The target, a BspA-like surface antigen from Brachyspira (possibly a single domain): MEGISALTTVLLPPIQQITAGFFKDCTSLVNVKIPSSIIKINDNSFENCTSLKNIEYLGTSPNALTASPFTSVSPTDLYLPNAASNPNDNRWDNFLGVSWTSIHYGNSITY

The starting design, a helical minibinder of 76 residues: SRRRRLLRMVDRFLAYADREAARPDASPATERLILRFYDQLVAEVEAEERELGREARGSKRPLRRRIRAIRRRAAQ

Structure prediction before any mutation:
């Protein structure tokens, strides 16, 4: 398990959920890309991912994934390549239980 | 149907695993990550197979073939 602690970027696979402790102690992980197929992420899946910063979500609706997987970490940037800003809909502002510093509509993570 | 959706998910996962393993920046960490996802996927398929039951109208043969393919790749 220590071998995945060197990962800096993860594209999650097209599965339905991420189980408890999956990325625990991945202290080098900075970027996570979440496909639209994922409907559940366990709250402690990213426990101790102290470098986590950028989350990209490929889905188009903030209601499709209502998990709060970042209770112990503080990512700051949300990327939504398939969504547009909508001033009448603020539900992305707290997507995944995070008060995002920046939301990048129509853009992917550059790395 | 649930069975067809599950088969598509497995196929997409296998394509994902091949793409990630073929990346020029793939590393031992990449391989270990894919192996952990293989384990989770097998568990999800087996749980769904139990839910489909023996009385289901469809055959479980395509799911079992895919489980074997996953395990074969994980053994590399």
């Amino acid at each position: 398990m220590e071998g995945i602690s060197a990962l800096t970027t993860v594209l999650l696979p097209p599965i339905q959920q991420i189980t408890a402790g999956f990325f625990k102690d991945c202290t080098s992980l900075v970027n996570v890309k979440i496909p639209s197929s994922i409907i559940k992420i366990n709250d402690n899946s990213f426990e101790n991912c102290t470098s986590l910063k950028n989350i990209e979500y490929l889905g188009t609706s903030p209601n499709a994934l209502t998990a709060s997987p970042f209770t112990s970490v503080s990512p700051t940037d949300l990327y939504l390549p398939n969504a547009a800003s909508n001033p009448n809909d603020n539900r992305w502002d707290n997507f995944l239980g995070v008060s995002w510093t920046s939301i990048h509509y129509g853009n992917s993570i550059t790395y | 149907s649930r069975r067809r959706r599950l088969l598509r998910m497995v196929d997409r996962f296998l394509a994902y695993a091949d793409r990630e393993a073929a990346r020029p920046d793939a590393s031992p960490a990449t391989e270990r990550l894919i192996l952990r996802f293989y384990d989770q996927l097998v568990a999800e398929v087996e749980a769904e197979e139990r839910e489909l039951g023996r009385e289901a109208r469809g055959s479980k043969r395509p799911l079992r073939r895919r489980i074997r393919a996953i395990r074969r790749r994980a053994a590399q």

The site was a largely nonpolar surface near the target's N-terminus, formed by a short strand (Thr9 to Leu11) and loops bearing Ile4, Leu7, Pro13, Pro14, Ile15, Phe22 and Phe23. The binder's first helix presented Arg12, Phe13 and Tyr16 to it, and its second helix Ala29, Arg32, Leu33, Arg36, Phe37 and Gln40. Each round altered the template, the best design up to that point. All structures and effects described here were computed, and none was tested by experiment.

For binding to the target, R32Q/R36F/Q40D was predicted to be detrimental, and the variant had no reliable binding pose. Arg32 had rested on target Gly3, Arg36 had hydrogen-bonded to the backbone of target Phe22, and Gln40 to target Thr19 and the Gln17 backbone. Neither phenylalanine nor aspartate can donate a side-chain hydrogen bond, which may explain the loss.

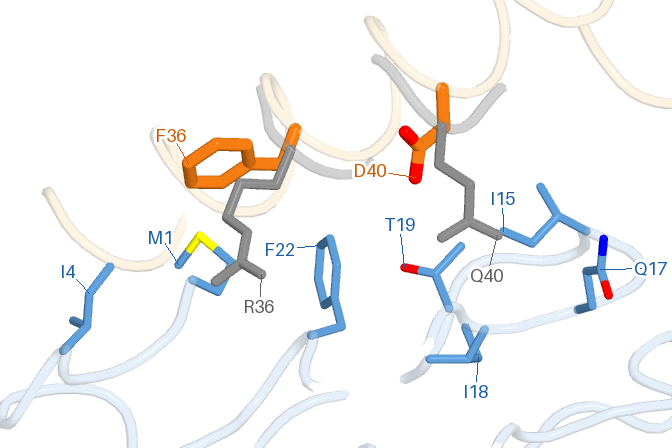
R36F and Q40D near target Ile4, Gln17, Thr19 and Phe22, with old side chains in gray, new ones in orange and target residues in blue. Throughout, dashed lines are the polar contacts of just the one model drawn; some don't hold up in repeat predictions, and the text doesn't count them.

The modelled interaction between the target and the E20L/R36V variant suffered greatly, leaving no dependable pose. Binder Glu20 had only grazed target Leu11, whereas Arg36 had lain across target Ile4 and Phe22. A short, branched valine probably could not span them.

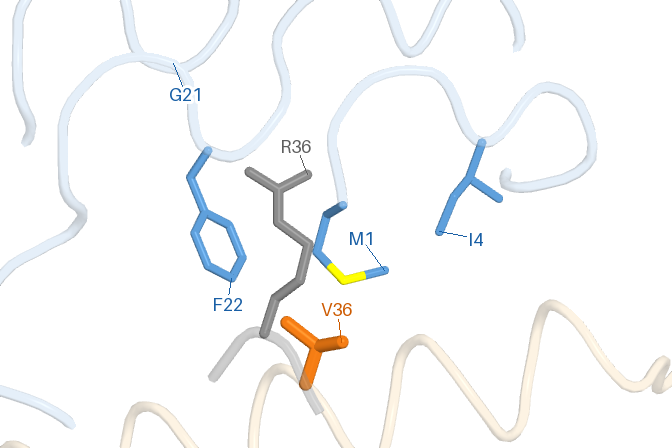
R36V near target Ile4 and Phe22.

Introducing R32Q/R36F/F37M into the binder sharply decreased its predicted affinity, and its placement became uncertain. Binder Phe37 had sat among target Pro13, Ile15, Ile18, Phe22 and Phe23. This variant shared two changes with the first and fell further, suggesting that flexible methionine replaced the flat ring poorly.

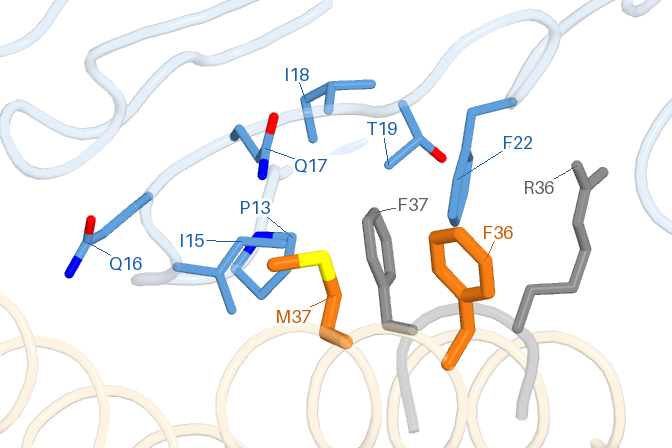
F37M and R36F, laid onto the template's pose, near target Pro13, Ile15, Ile18 and Phe22.

With R12V/L33Y present, the binder's hold was expected to loosen greatly, and no convincing complex formed. Binder Arg12 had leaned on target Pro14, while Leu33 had nestled among target Leu7, Val10, Phe22 and Phe23. Tyrosine's bulk and hydroxyl may have been unwelcome in that oily recess.

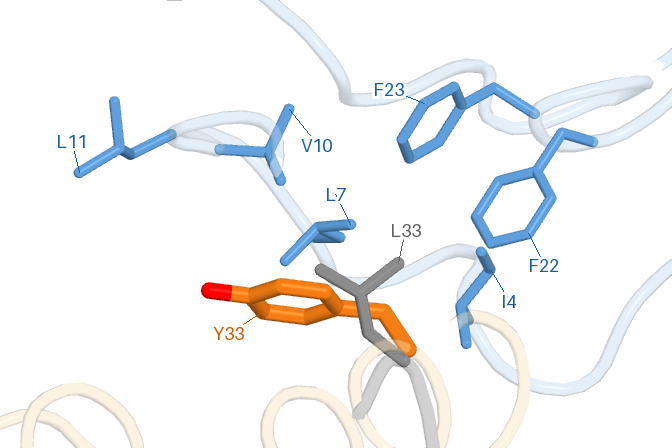
L33Y near target Leu7, Val10, Phe22 and Phe23.

For binding, R36K/Q40L was predicted to be highly beneficial, and the variant became the template. Lys36 gave up arginine's hydrogen bond but still covered target Ile4 and Phe22. Leu40 exchanged glutamine's hydrogen bonds for packing against target Ile15, Ile18, Thr19 and Phe22. Binder Phe37 shifted from target Ile15 and Ile18 toward Leu12, and binder Glu44 gained a hydrogen bond to the target's Gln16 backbone. Burying nonpolar surface plausibly outweighed the lost bonds, although neither change was tried alone.

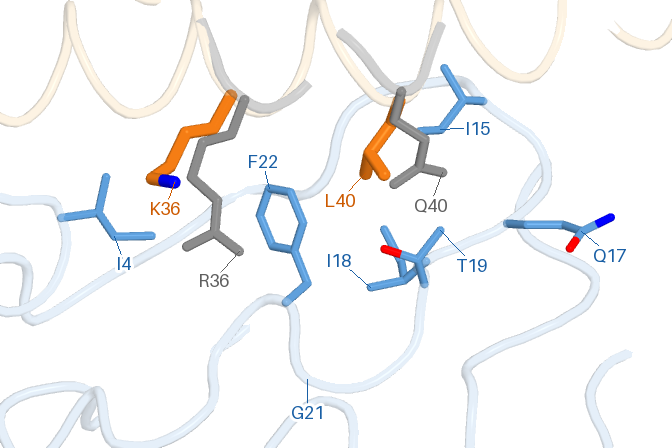
Q40L and R36K near target Ile4, Ile15, Ile18, Thr19 and Phe22.

The computed interaction with the E20Q/P28D variant was essentially unaffected, and the template was kept. Gln20 brushed target Leu11 as lightly as glutamate had, and binder position 28 made no lasting contact as either proline or aspartate.

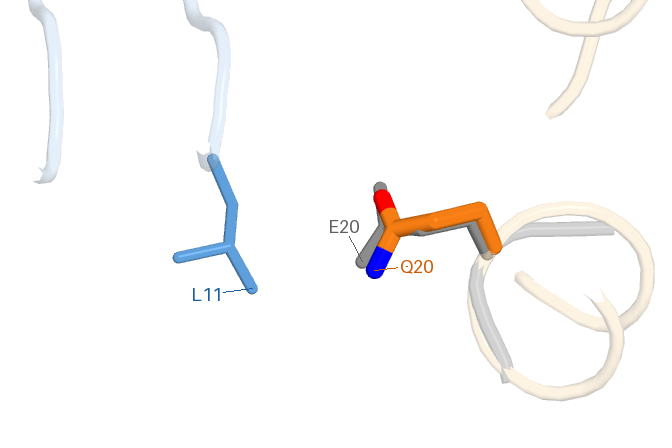
E20Q beside target Leu11.

Introducing A29V/K36A/E44Y greatly decreased predicted affinity and left the pose unresolved. Binder Ala29 had fitted against target Leu7, where valine may have been crowded. Alanine lacked the reach of Lys36, and tyrosine was unlikely to reproduce the hydrogen bonds from Glu44 to the backbone of target Gln16 and Gln17.

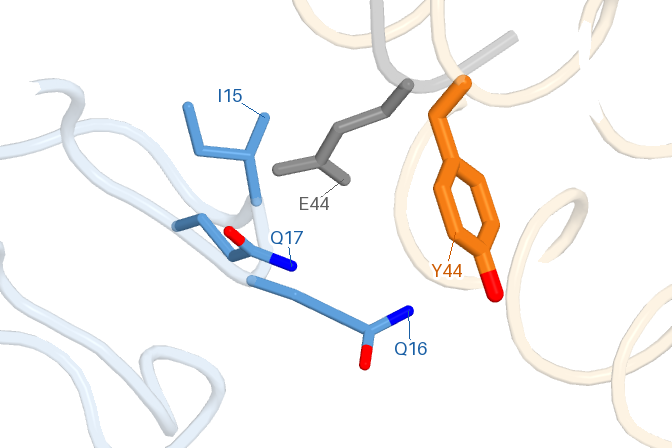
E44Y, laid onto the template's pose, near target Ile15, Gln16 and Gln17.

Provided L7E/E20Q was present, the binder's hold was expected to tighten, and both changes were carried forward. Binder position 7 stayed clear of the target, Gln20 still only skimmed target Leu11, and binder Met9 eased off target Ile15. These contacts did not explain the gain; glutamate may have suited the arginine-rich first helix.

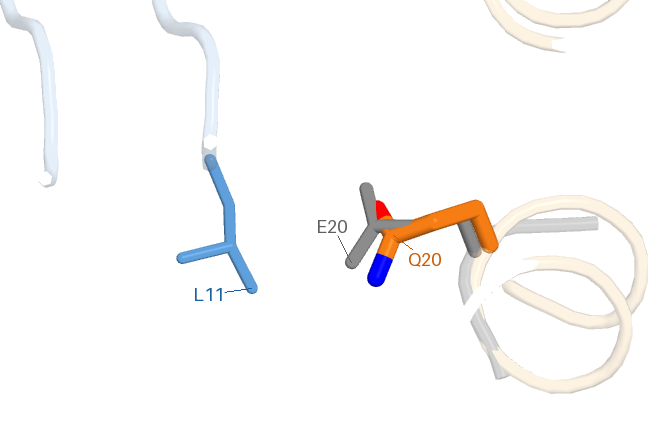
E20Q next to target Leu11.

For target binding, R12E/L40A/E49D was computed to be detrimental. Glu12 scarcely reached target Pro14, and binder position 49 lay in a loop off the interface. Ala40 lost leucine's packing on target Thr19 and Phe22 and merely grazed Ile15. Binder Phe37 and Leu41 closed on target Ile15, and Lys36 bonded to the target's Phe22 backbone, but this apparently did not make up for the missing bulk.

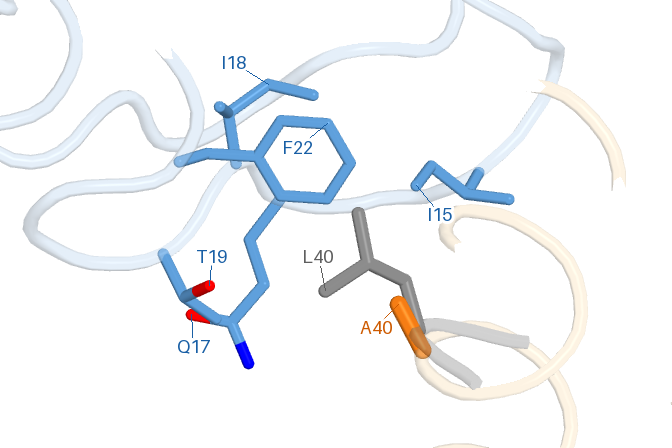
L40A near target Ile15, Thr19 and Phe22.

The predicted interaction with the M9R/R12P/L41F variant suffered. Arg9 lost methionine's faint contacts with target Pro14, Ile15 and Gln16, and Pro12 hardly met target Pro14. Phe41 packed on target Ile15, and binder Arg32 gained a hydrogen bond to the target's Gly3 backbone. With gains and losses mixed, the contacts offered no clear cause.

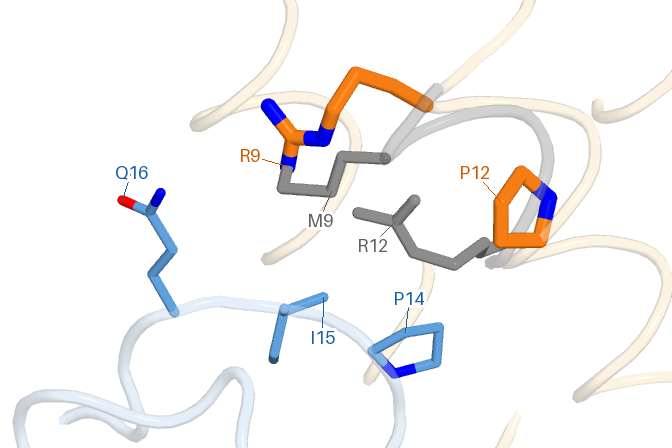
M9R and R12P near target Pro14, Ile15 and Gln16.

Introducing R12M/R32H/L40F decreased modelled affinity steeply, and no trustworthy pose emerged. The arginines had been at the rim, by target Pro14 and Gly3, whereas Leu40 had packed against target Ile15, Thr19 and Phe22. A rigid ring may have overfilled that space.

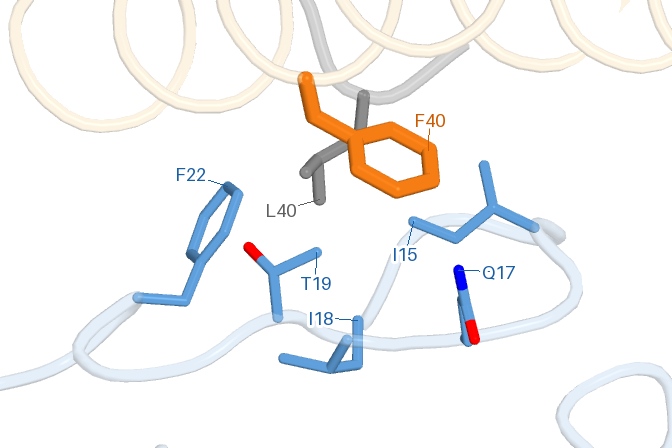
L40F near target Ile15, Ile18, Thr19 and Phe22.

With M9R/R12P/A56L present, the hold was predicted to tighten, and this variant became the template. Arg9 again made no steady contact, but Pro12 now packed on target Pro14, binder Phe37 reached target Val10, and binder Leu41 settled on target Ile15. Leu56, in the third helix, lay away from the target. Because M9R/R12P had lost ground alongside L41F, its value seemed to depend on context; Leu56 may have acted through the binder's fold.

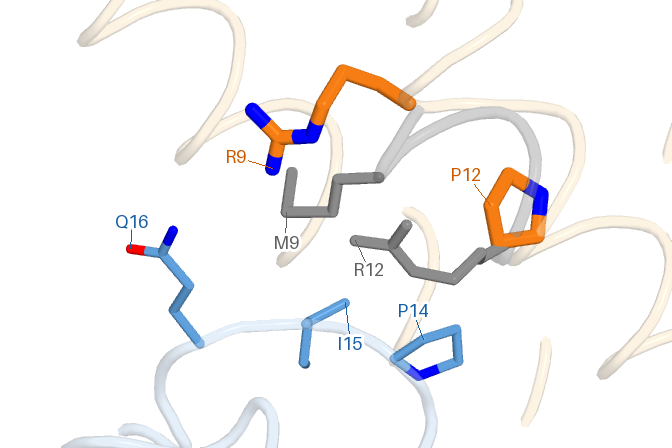
R12P and M9R near target Pro14, Ile15 and Gln16.

For binding, K36G/E44N was predicted to be severely detrimental, with no well-defined complex. Glycine removed the side chain covering target Ile4 and Phe22, and it tends to destabilize helices. Asparagine, shorter than glutamate and uncharged, probably could not maintain the bonds to the backbone of target Gln16 and Gln17.

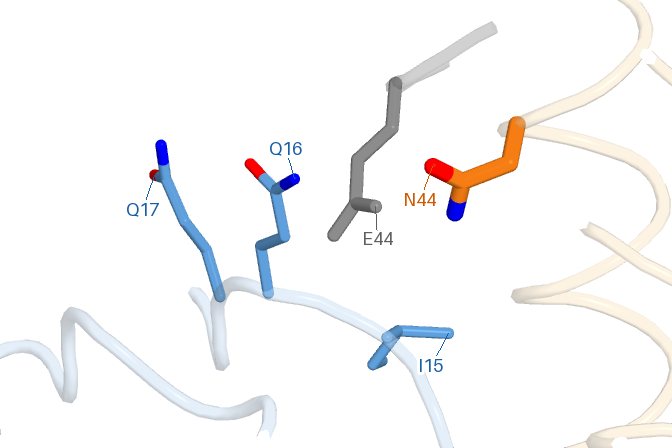
E44N, laid onto the template's pose, near target Ile15, Gln16 and Gln17.

The computed interaction with the P12I/R32K/F37W variant suffered heavily, and its pose was unreliable. Pro12 and Arg32 had made peripheral contacts with target Pro14 and Gly3. Phe37, by contrast, had been enclosed by target Val10, Leu12, Pro13, Phe22 and Phe23, where tryptophan was perhaps too large.

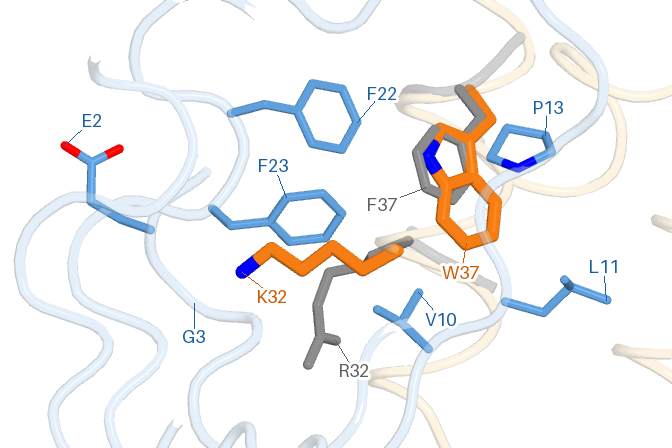
F37W and R32K near target Gly3, Val10, Pro13, Phe22 and Phe23.

Introducing A29S/F37Q/L40V greatly decreased expected affinity, and the model could not place the binder with confidence. Serine brought a hydroxyl to the spot facing target Leu7, glutamine put an amide where the central ring had been, and valine shortened the side chain facing target Ile15, Ile18 and Phe22. Each plausibly weakened nonpolar packing.

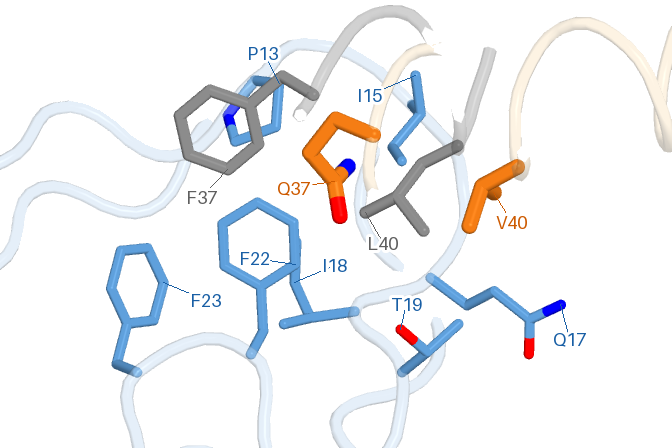
F37Q and L40V near target Pro13, Ile15, Ile18, Phe22 and Phe23.

Provided L41F/E49D/A69R was present, the hold was predicted to tighten, and all three changes joined the template. Phe41 packed on target Ile15, as leucine had, while Asp49 and Arg69 stayed off the interface and binder Pro12 drew back from target Pro14. The broader ring may have covered Ile15 better, but L41F and E49D had each appeared in a losing variant, and the source of the gain remained unclear.

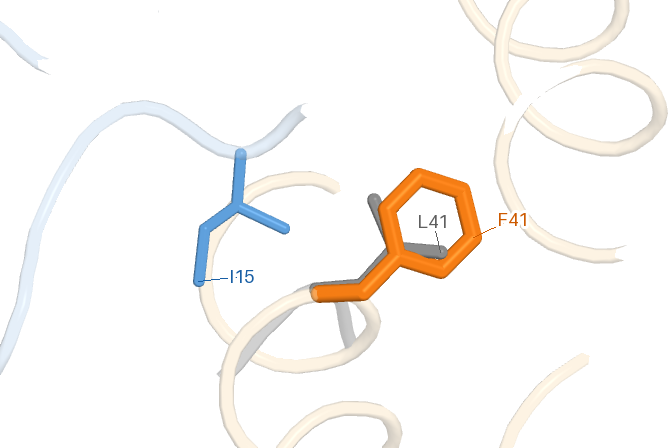
L41F beside target Ile15.

For binding to the target, Y16L/Q20N/A29G was computed to be strongly detrimental. Leu16 still packed along target Leu11 to Pro14 but lacked tyrosine's hydrogen bond to the Leu11 backbone, which Asn20 now bonded instead. Gly29 lost target Leu7, binder Phe13 left target Ile15, and binder Leu40 left target Ile18 and Thr19. Binder Arg19 and Arg23 met the target's strand, but Arg19 also approached the like charge of target Lys33. The binder seemed to have tilted toward the strand at the expense of its central packing.

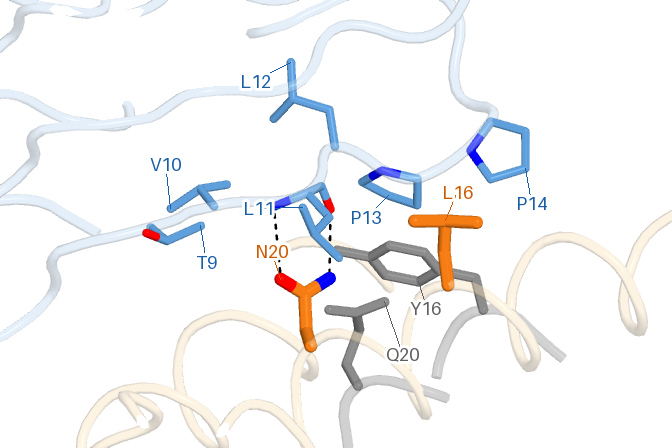
Y16L and Q20N along target Thr9 to Pro14.

The predicted interaction with the R32Y/E44K variant suffered greatly. Tyr32 packed on target Met1 and Ile4 but forfeited arginine's hydrogen bond to the Gly3 backbone. Lys44 barely reached target Gln16 and lost glutamate's bonds to the Gln16 and Gln17 backbone. Those probably involved amide NH groups, from which lysine cannot accept a hydrogen bond.

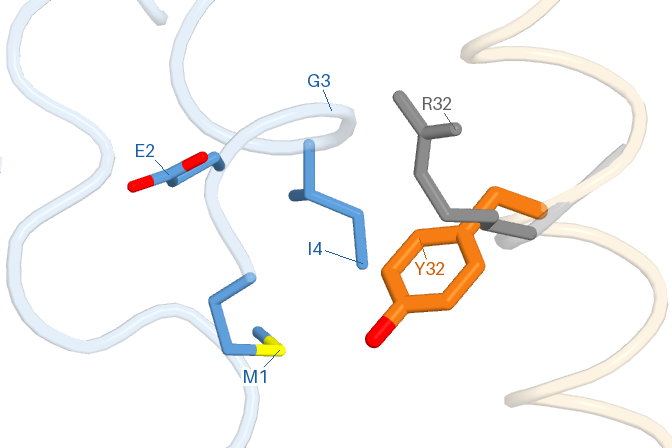
R32Y near target Met1, Gly3 and Ile4.

Introducing R23N/R32L/E44F decreased predicted affinity. Asn23 lost arginine's light touch on target Thr9 and Leu11, Leu32 only brushed target Gly3, and binder Ala29 slipped off target Leu7. Phe44 packed on target Gln16 but could not hydrogen-bond to its backbone. Here too, nonpolar contact appeared a poor substitute for the polar anchors at positions 32 and 44.

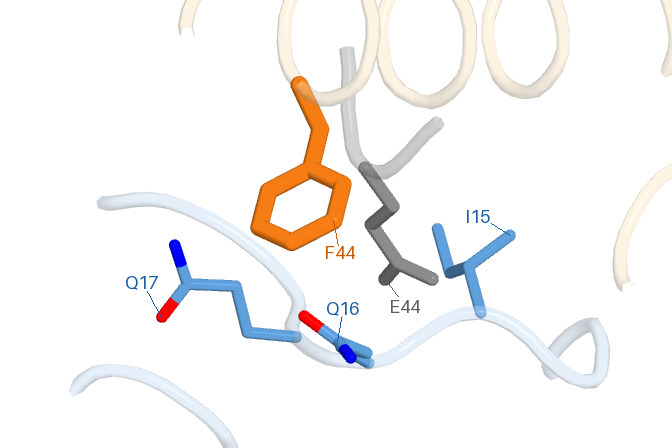
E44F near target Ile15, Gln16 and Gln17.

The best design overall was the template established by L41F/E49D/A69R. It had a confidently modelled interface and was predicted to bind far better than the starting design, from which it differed by L7E/M9R/R12P/E20Q/R36K/Q40L/L41F/E49D/A56L/A69R.

Its sequence: SRRRRLERRVDPFLAYADRQAARPDASPATERLILKFYDLFVAEVEAEDRELGRELRGSKRPLRRRIRRIRRRAAQ

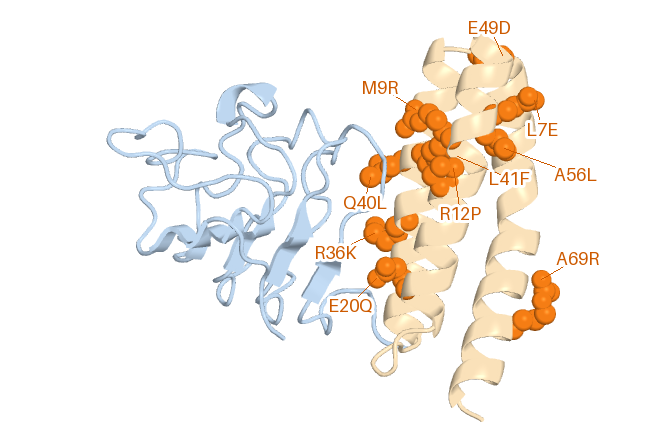
The whole final complex, with the target in pale blue, the binder in pale orange and side chains that differ from the start as orange spheres.

The predictions favored a closely fitted nonpolar center on the binder's second helix: Leu33 against target Ile4, Leu7, Val10 and Phe22; Phe37 among target Val10, Leu12, Pro13, Phe22 and Phe23; and Leu40 against target Ile15, Ile18, Thr19 and Phe22. Around it, they favored a small alanine at 29 facing target Leu7, a long lysine at 36 across target Ile4 and Phe22, and nonpolar side chains at 13 and 41 on target Ile15. At the edges, they favored hydrogen bonds to the target's backbone, from Tyr16 to Leu11, from Arg32 to Gly3, and from Glu44 to Gln16 and Gln17.

They disfavored larger, smaller or more polar replacements in the center, short or aromatic residues at 36, and loss of the edge hydrogen bonds. Binder positions 9, 12 and 20 appeared more tolerant. Because changes always came in groups, these preferences remained inferences from patterns across rounds.